# Shaping a minibinder against a DUF3343 protein

The target is a DUF3343 domain-containing protein from the TACK group.

Target sequence: MERGLIIFGHVKDAFKAEKVLKASGFQIELTLPPKDVVKGCDLAISFNLNERPAVERALMENGVQYSNIVDSVKVSTKPLDMVKKFDYGDSIMFRCGSMKITIDKCDGTILNISGGGCPDVPYLFLQLVGKKIFEAKNPTTIGYSLCAYSLGKAFEEALKFYENFNRWNSSS

Starting binder: QKMTKEELIFILEYLLDGADDDDEEVDRKMFELMKENKDFLEFLKEKSDEMSIEEFANFLYDYYEENQ

A model of the two together, with the target as the first chain:
Amino acid sequence: MERGLIIFGHVKDAFKAEKVLKASGFQIELTLPPKDVVKGCDLAISFNLNERPAVERALMENGVQYSNIVDSVKVSTKPLDMVKKFDYGDSIMFRCGSMKITIDKCDGTILNISGGGCPDVPYLFLQLVGKKIFEAKNPTTIGYSLCAYSLGKAFEEALKFYENFNRWNSSS
Amino acid sequence: QKMTKEELIFILEYLLDGADDDDEEVDRKMFELMKENKDFLEFLKEKSDEMSIEEFANFLYDYYEENQ
């Protein structure tokens, strides 16, 4: 199935588009397109290219702004919520997009947050680093940017890892 | 004890611009600087507690500009 890619100028428009298109029953996915397709905003929506006229109509009827629509068959994309992990032994790092969170495996301390360059990242760093992953607020409840969203996905995986690691290693 | 100008700039750039995706050496250096400069990090945390997200971003950027 050939895919189209909707390119946005602003993160809020991408999230609005996602809600509208999912509510209309389209099969869509938020993605991180390659840099050569977009500049500025690094969030896009993948959709079935066969449905392009209907997708464009749904966006227009709901007042959703976007920059462009391209044929994504010729481009490589990453799922927005794909989280990679890098186990360093005593600590483990989780990465989503450009955002990274590192925790102590034994006590759950958030050792570091890095990446991004979004305006809310310094705040997120200072509010979260040093806290236990199981006591900290999810970054999506604190920040507002794509960085906060990506960090939130990494945070969720880090918390799941910690809970599973400690549940398995603890008697119950 | 006393943070050098180079170390200060490194910390501020790390917070404002982030690190490259796979640069573990940069992340390790930041971790060591955080341990060596706890008073400065506590100062920044206190500022972040007093401000909105947007106010803190502007504060940190202005602080960076003043120290270049």
């Amino acid at each position: 199935m050939e895919r189209g890619l909707i390119i946005f100028g602003h993160v809020k428009d991408a999230f609005k588009a996602e809600k509208v298109l999912k509510a209309s029953g389209f099969q869509i996915e938020l993605t991180l397109p390659p840099k050569d397709v977009v500049k500025g905003c690094d969030l896009a929506i993948s959709f079935n290219l066969n449905e392009r006229p209907a997708v464009e109509r749904a966006l227009m009827e709901n007042g959703v702004q976007y920059s462009n629509i391209v044929d994504s068959v010729k481009v490589s994309t990453k799922p927005l919520d794909m989280v990679k992990k890098f186990d360093y032994g005593d600590s483990i790092m989780f990465r989503c997009g450009s955002m990274k969170i590192t925790i102590d495996k034994c006590d759950g301390t958030i050792l570091n947050i890095s990446g991004g360059g979004c305006p809310d990242v310094p705040y997120l760093f200072l509010q979260l680093v040093g806290k236990k992953i199981f006591e900290a607020k999810n970054p999506t409840t604190i920040g507002y940017s794509l960085c906060a969203y990506s960090l939130g996905k990494a945070f969720e995986e880090a918390l799941k890892f910690y809970e599973n690691f400690n549940r398995w290693n603890s008697s119950s | 004890q006393k943070m050098t100008k180079e170390e200060l700039i490194f910390i501020l750039e790390y917070l404002l611009d982030g690190a490259d995706d796979d640069d573990e050496e940069v992340d390790r250096k930041m971790f060591e600087l955080m341990k060596e400069n706890k008073d400065f990090l506590e100062f920044l945390k206190e500022k972040s507690d007093e401000m909105s997200i947007e106010e803190f971003a502007n504060f940190l950027y202005d602080y960076y500009e003043e120290n270049q």

The structures and outcomes discussed here are all computed, and none has been checked by experiment.

## The loop after the binder's first helix

What happens when the binder's loop takes the swap D20M? The candidate ranks lower than the starting design, which remains the baseline. Asp20 makes a hydrogen bond from its backbone to the target's Lys100, whereas Met20 finds no stable partner, and the binder shifts on the target. A small, charged residue may suit this loop better than a long, greasy one.

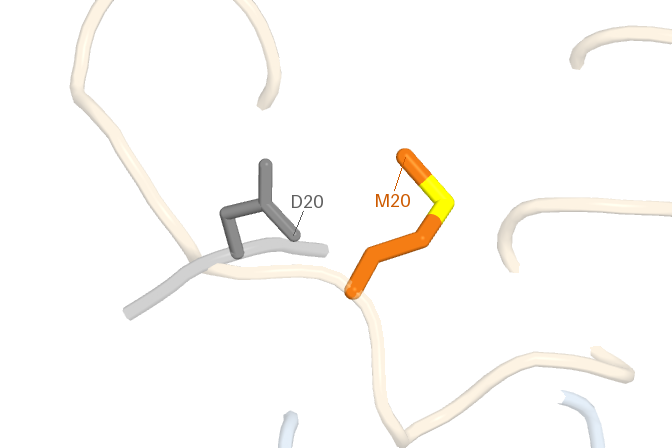
D20M, with the old binder laid onto the new pose, in the colours used for all close-ups: old side chain gray, new one orange, and target residues blue, though none is near enough to draw here. The close-ups each come from a single predicted structure, whose polar contacts are dashed; a bond that most other predictions lack is treated as absent in the text.

## Helices 2 and 3

How does K45L, in helix 3, fare? It is a far poorer predicted binder. Lys45 only grazes the target's Leu126 and Gln127, while Leu45 settles against Leu126, and new contacts appear elsewhere. However, the binder's Ser48 and Asp49 both lose their hydrogen bonds to Gln127, which suggests that the added hydrophobic packing comes at the expense of a more valuable polar arrangement.

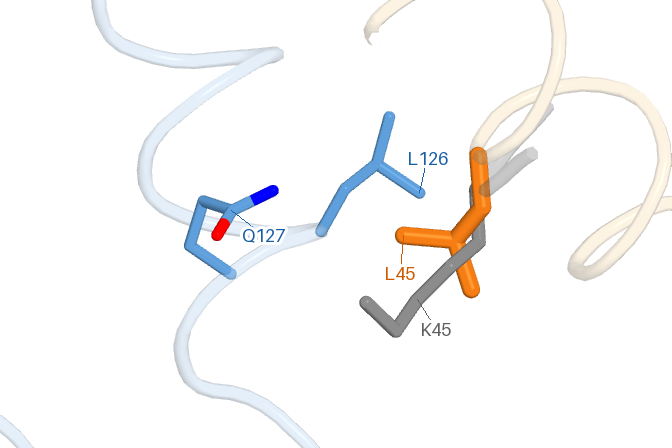
K45L beside the target's Leu126 and Gln127.

And M34I, in helix 2? The calculation disfavors it. Methionine and isoleucine both rest against the target's Phe125, and the binder's Met30 now joins them, so the contacts offer no clear explanation. Isoleucine branches close to the backbone and may fit this spot less comfortably than an unbranched chain.

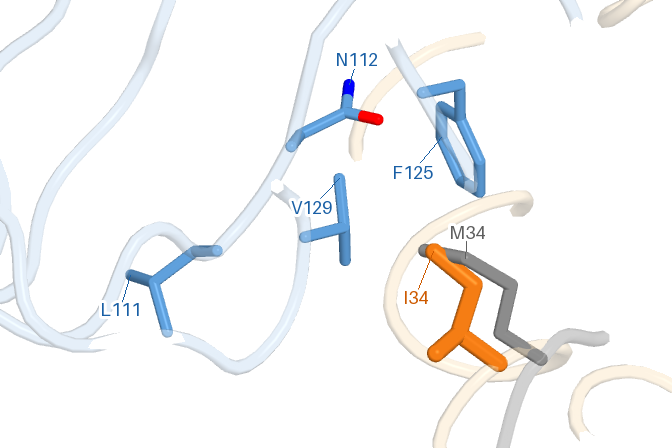
M34I with the target's Leu111, Asn112, Phe125 and Val129.

What about F31L, a turn earlier in the same helix? This candidate ranks higher and becomes the baseline. Phe31 lies against the target's Leu111, and the smaller Leu31 lies against neighbouring Asn112 instead. Leucine keeps the position hydrophobic with less bulk, which plausibly lets the helix sit more easily on this target strand.

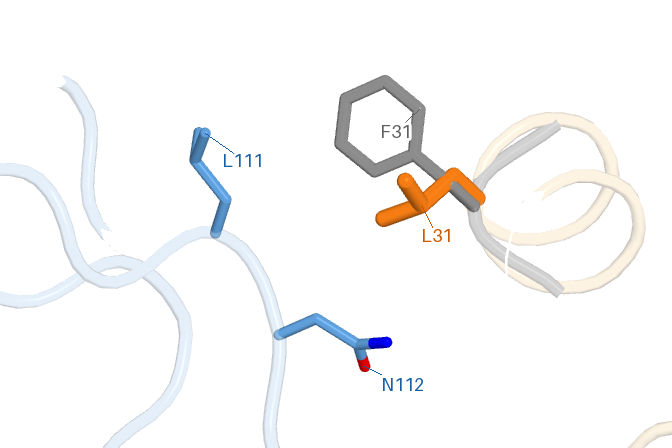
F31L next to the target's Leu111 and Asn112.

What does reversing a charge with D27K do? It is predicted to diminish binding sharply. The binder's Asp27 forms a salt bridge with the target's Lys100, and with lysine in its place the complex cannot be modelled reliably, so there are no new contacts to interpret. The likely cause is that an attraction has become a repulsion between positive charges.

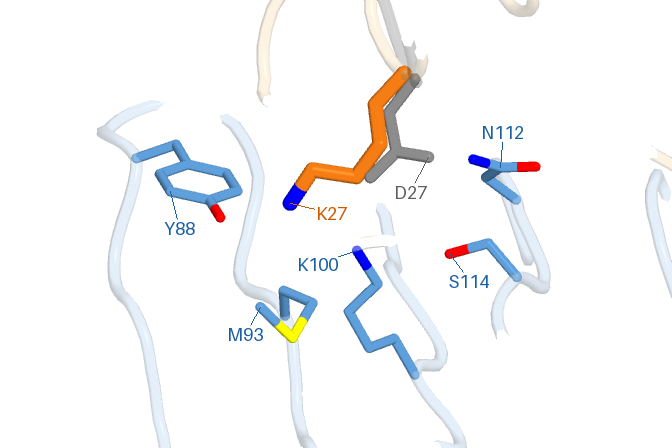
D27K, laid onto the earlier design's pose, among the target's Tyr88, Met93, Lys100, Asn112 and Ser114.

Where does M34Q rank? It ranks higher, and joins Leu31 in the baseline. Gln34 keeps methionine's contact with the target's Phe125 while adding hydrogen bonds to Asn112 and the backbone of Leu111. The binder's Met30 and Leu31 also pick up packing against Phe125 and Leu111, respectively. Glutamine seems suited to a boundary like this, with a stem that can lie along an aromatic ring and an amide tip that can pair with a strand.

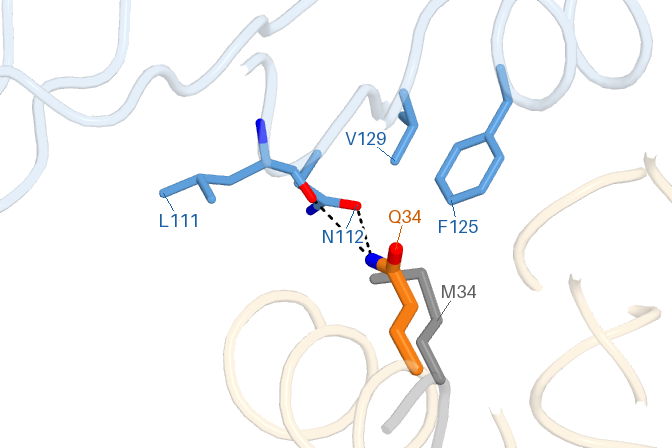
M34Q among the target's Leu111, Asn112, Phe125 and Val129.

## Helix 4

How does helix 4 respond to I53H? The candidate ranks far lower. Ile53 nestles among the target's Asp120, Tyr123 and Tyr144, but His53 keeps only the tyrosines. Farther off, the binder's Asp20 loses its backbone bond to Lys100, and its Asp27 loses a hydrogen bond to Ser114. A flat, polar ring probably fills this site poorly and disturbs how the whole binder sits.

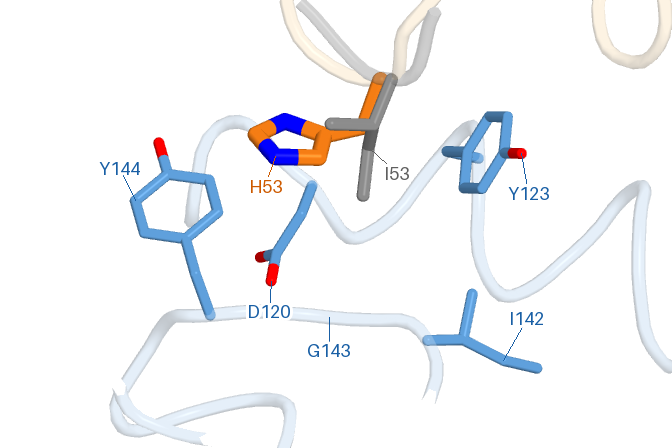
I53H with the target's Asp120, Tyr123, Ile142, Gly143 and Tyr144.

## The start of helix 2

What comes of placing a large aromatic here with E24W? The ranking is essentially unchanged, and the swap is not kept. Glu24 only brushes the target's Tyr88, whereas Trp24 stacks up more contact with it. That extra surface apparently adds little.

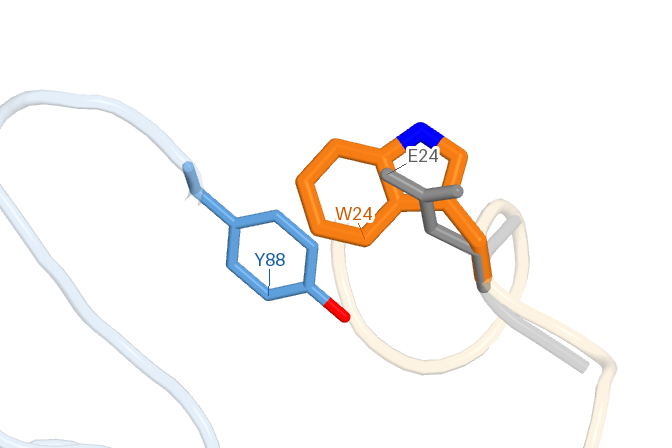
E24W beside the target's Tyr88.

And if the same side chain is shortened, with E24D? Again the candidate is about level with the baseline, so Glu24 stays. Aspartate keeps the negative charge and the same glancing contact with the target's Tyr88. Side-chain length seems to matter little here.

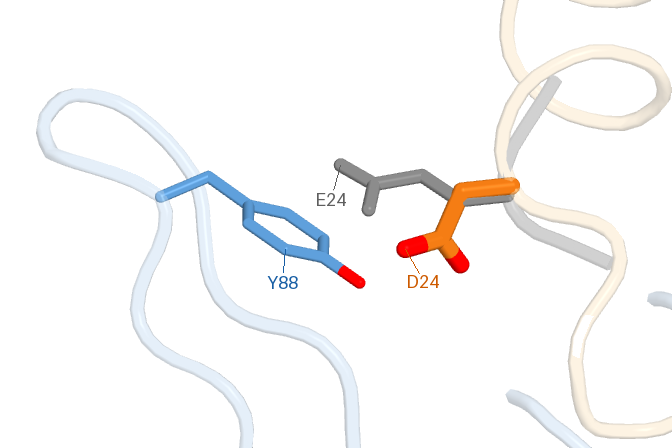
E24D near the target's Tyr88.

## Helix 1 and the adjoining loop

What is the effect of L15F, in helix 1? It is expected to hurt. Leu15 sits against the target's Phe125, and Phe15 reaches Pro122 as well, while the binder's Glu54 and Ala57 newly meet Tyr144 and Pro119. But its Met30 leaves Phe125, and its Gln34 loses the bond to the Leu111 backbone. The larger ring may be nudging helix 2 out of place.

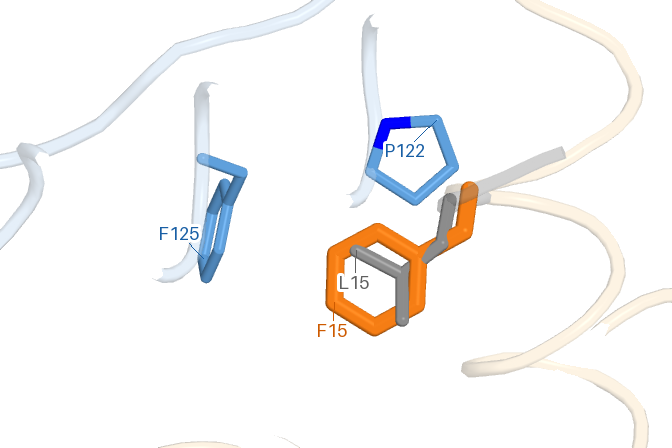
L15F, with the old binder laid onto the new pose, beside the target's Pro122 and Phe125.

How about D21P, in the loop? The calculation favors it, and Pro21 is carried forward with Leu31 and Gln34. Asp21 only skims the target's Arg95, Gly97 and Ser98. Pro21 fits against Arg95 and Ser98, and its backbone takes over the hydrogen bond to Lys100 from the binder's Asp20. Proline restricts backbone motion, so it may hold the loop in a shape that matches this surface.

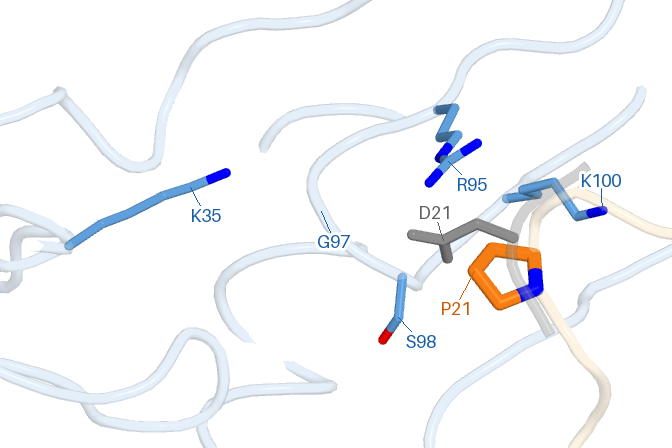
D21P with the target's Lys35, Arg95, Gly97, Ser98 and Lys100.

With that proline in place, how does D20Y do next door? It is a poorer predicted binder. Asp20 now has only marginal contact with the target's Lys100, and Tyr20 restores a backbone hydrogen bond to it, so the contacts do not account for the drop. Since methionine also ranks lower here, aspartate's size or charge probably matters more than that bond.

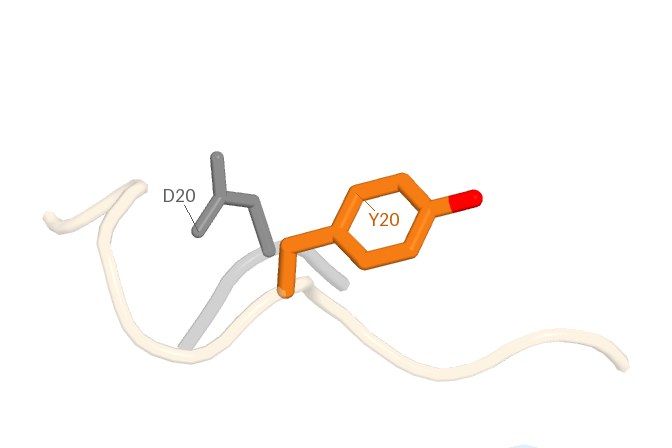
D20Y, with no target residue close enough to draw.

What does removing a hydroxyl with Y14F change? The ranking hardly moves, and Tyr14 stays. The tyrosine hydrogen-bonds to the target's Asn112 and leans on Ser114. Phe14 gives up the bond but touches Ile113 and Phe125 as well as Ser114, so added packing may offset the lost polar contact.

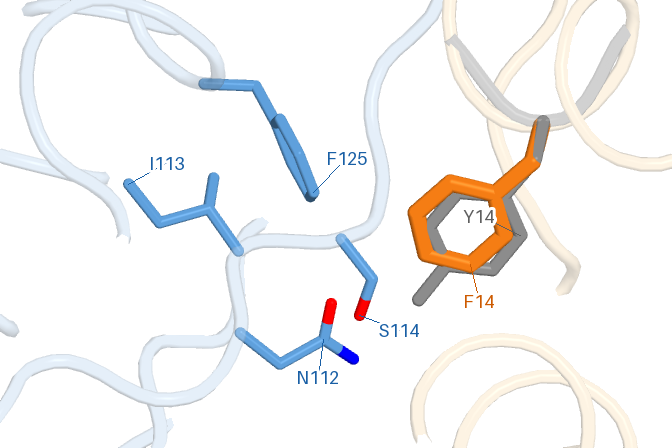
Y14F among the target's Asn112, Ile113, Ser114 and Phe125.

Back in the loop, what does P21L do? This swap is predicted to diminish binding. Leu21 still meets the target's Arg95 and Ser98, but the backbone bond to Lys100 returns to the binder's Asp20, and its Asp27 loses the bond to Ser114. With both aspartate and leucine ranking below proline, the benefit seems to lie in loop geometry more than in packing alone.

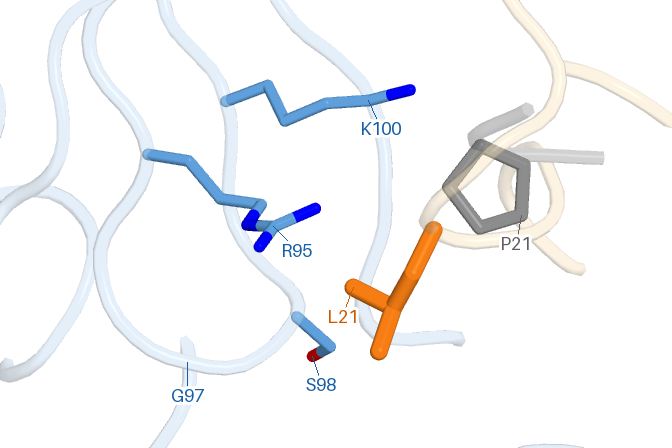
P21L beside the target's Arg95, Gly97, Ser98 and Lys100.

## The margins of the interface

What follows from S52G, in the loop before helix 4? The candidate ranks about the same and is set aside. Serine and glycine alike make only passing contact with the target's Tyr123, so the serine side chain appears to contribute little.

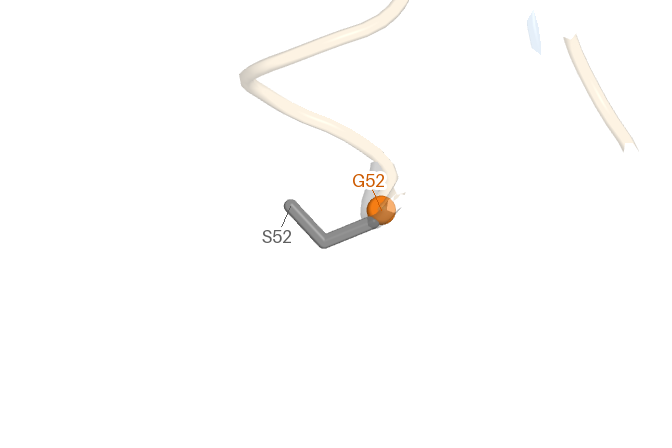
S52G, with no target residue within drawing range.

And K29L, in helix 2? It makes no appreciable difference to predicted binding, and Lys29 is retained. Neither residue keeps a lasting contact with the target, which probably explains why trading a charge for a hydrophobic group goes unnoticed.

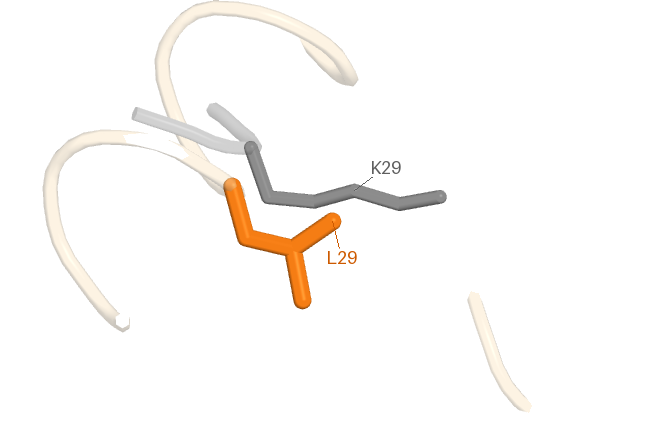
K29L, shown without target residues because none lies close enough.

## Along helices 1 and 2

What happens when an amide becomes an acid, with Q34E? The candidate ranks lower. Gln34 bonds to the target's Asn112 and Leu111 backbone and rests on Phe125, whereas Glu34 is only loosely in touch with these and Val129. The two side chains are nearly the same shape, but charged glutamate cannot donate a hydrogen bond and is costly to bury. The site therefore seems to prefer a neutral amide.

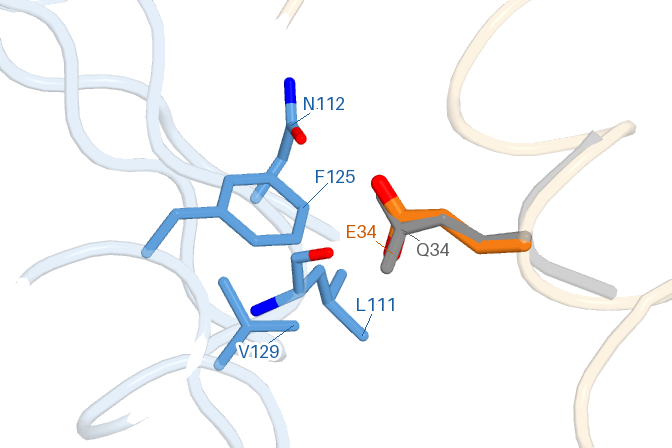
Q34E with the target's Leu111, Asn112, Phe125 and Val129.

How does L15W compare? It is disfavored by the calculation. Trp15 keeps leucine's contacts with the target's Phe125 and Leu126 and adds Pro122. The binder's Ala57 gains contact with Pro119, and its Lys45 settles on Leu126, away from the like charge of the target's Lys131. Yet the binder's Leu31 comes off Leu111. As with phenylalanine, a bulky ring here appears to loosen helix 2.

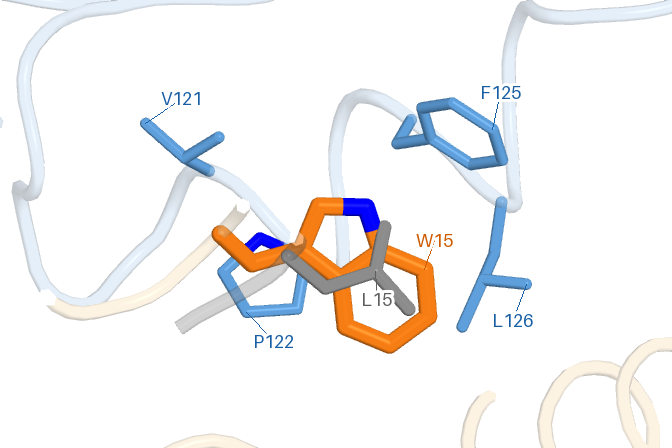
L15W among the target's Val121, Pro122, Phe125 and Leu126.

What does E24L bring? It leaves the ranking much as it is, and is not adopted. In the current baseline, Glu24 both touches and hydrogen-bonds to the target's Tyr88, while Leu24 only grazes Tyr88, Met93 and Lys100. Tryptophan, aspartate and leucine all make little difference here, so that bond is probably dispensable.

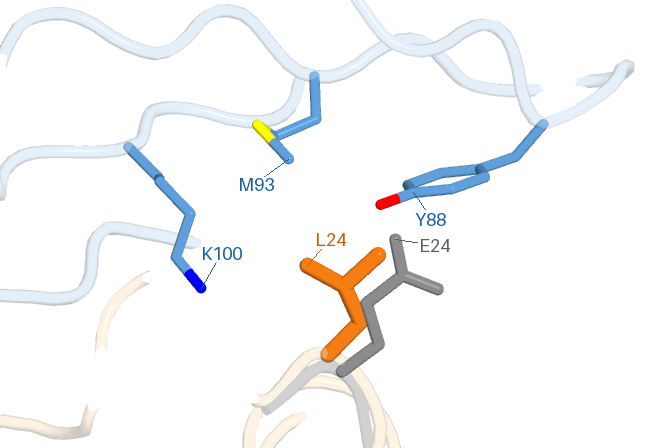
E24L near the target's Tyr88, Met93 and Lys100.

## What this target wants from a binder

The best design carries D21P/F31L/M34Q. It ranks far higher than the start, and its interface is predicted with confidence.

Final binder: QKMTKEELIFILEYLLDGADPDDEEVDRKMLELQKENKDFLEFLKEKSDEMSIEEFANFLYDYYEENQ

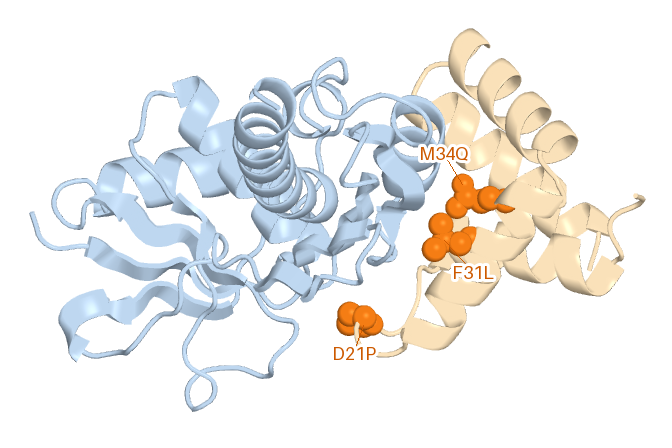
The whole final complex, with the target pale blue, the binder pale orange and the side chains that differ from the start as orange spheres.

Along the target's strands, the predictions favor an acid at binder position 27 facing Lys100, and a proline at 21 against Arg95 and Ser98, with aspartate kept at 20. The binder's Asp22 also forms a salt bridge with Arg95, though no swap tests it. Where the strands meet the target's Phe125, the calculation prefers leucine at 31 and a neutral glutamine at 34, and accepts tyrosine or phenylalanine at 14.

Against the target's helix from Asp120 to Gln127, the predictions favor aliphatic side chains of moderate size, leucine at binder position 15 and isoleucine at 53. The binder's Leu44, Phe56 and Leu60, all untested, complete this hydrophobic face. Lysine is preferred at 45, where it preserves the bonds from the binder's Ser48 and Asp49 to Gln127. Positions 24, 29 and 52 tolerate the swaps tried.

The calculation disfavors, most strongly, a positive charge at 27, leucine at 45 and histidine at 53. It also counts against large aromatics at 15, methionine or tyrosine at 20, and isoleucine or an acid at 34. Extra packing alone is a poor guide on this target, since several swaps that add it disturb contacts elsewhere and rank lower.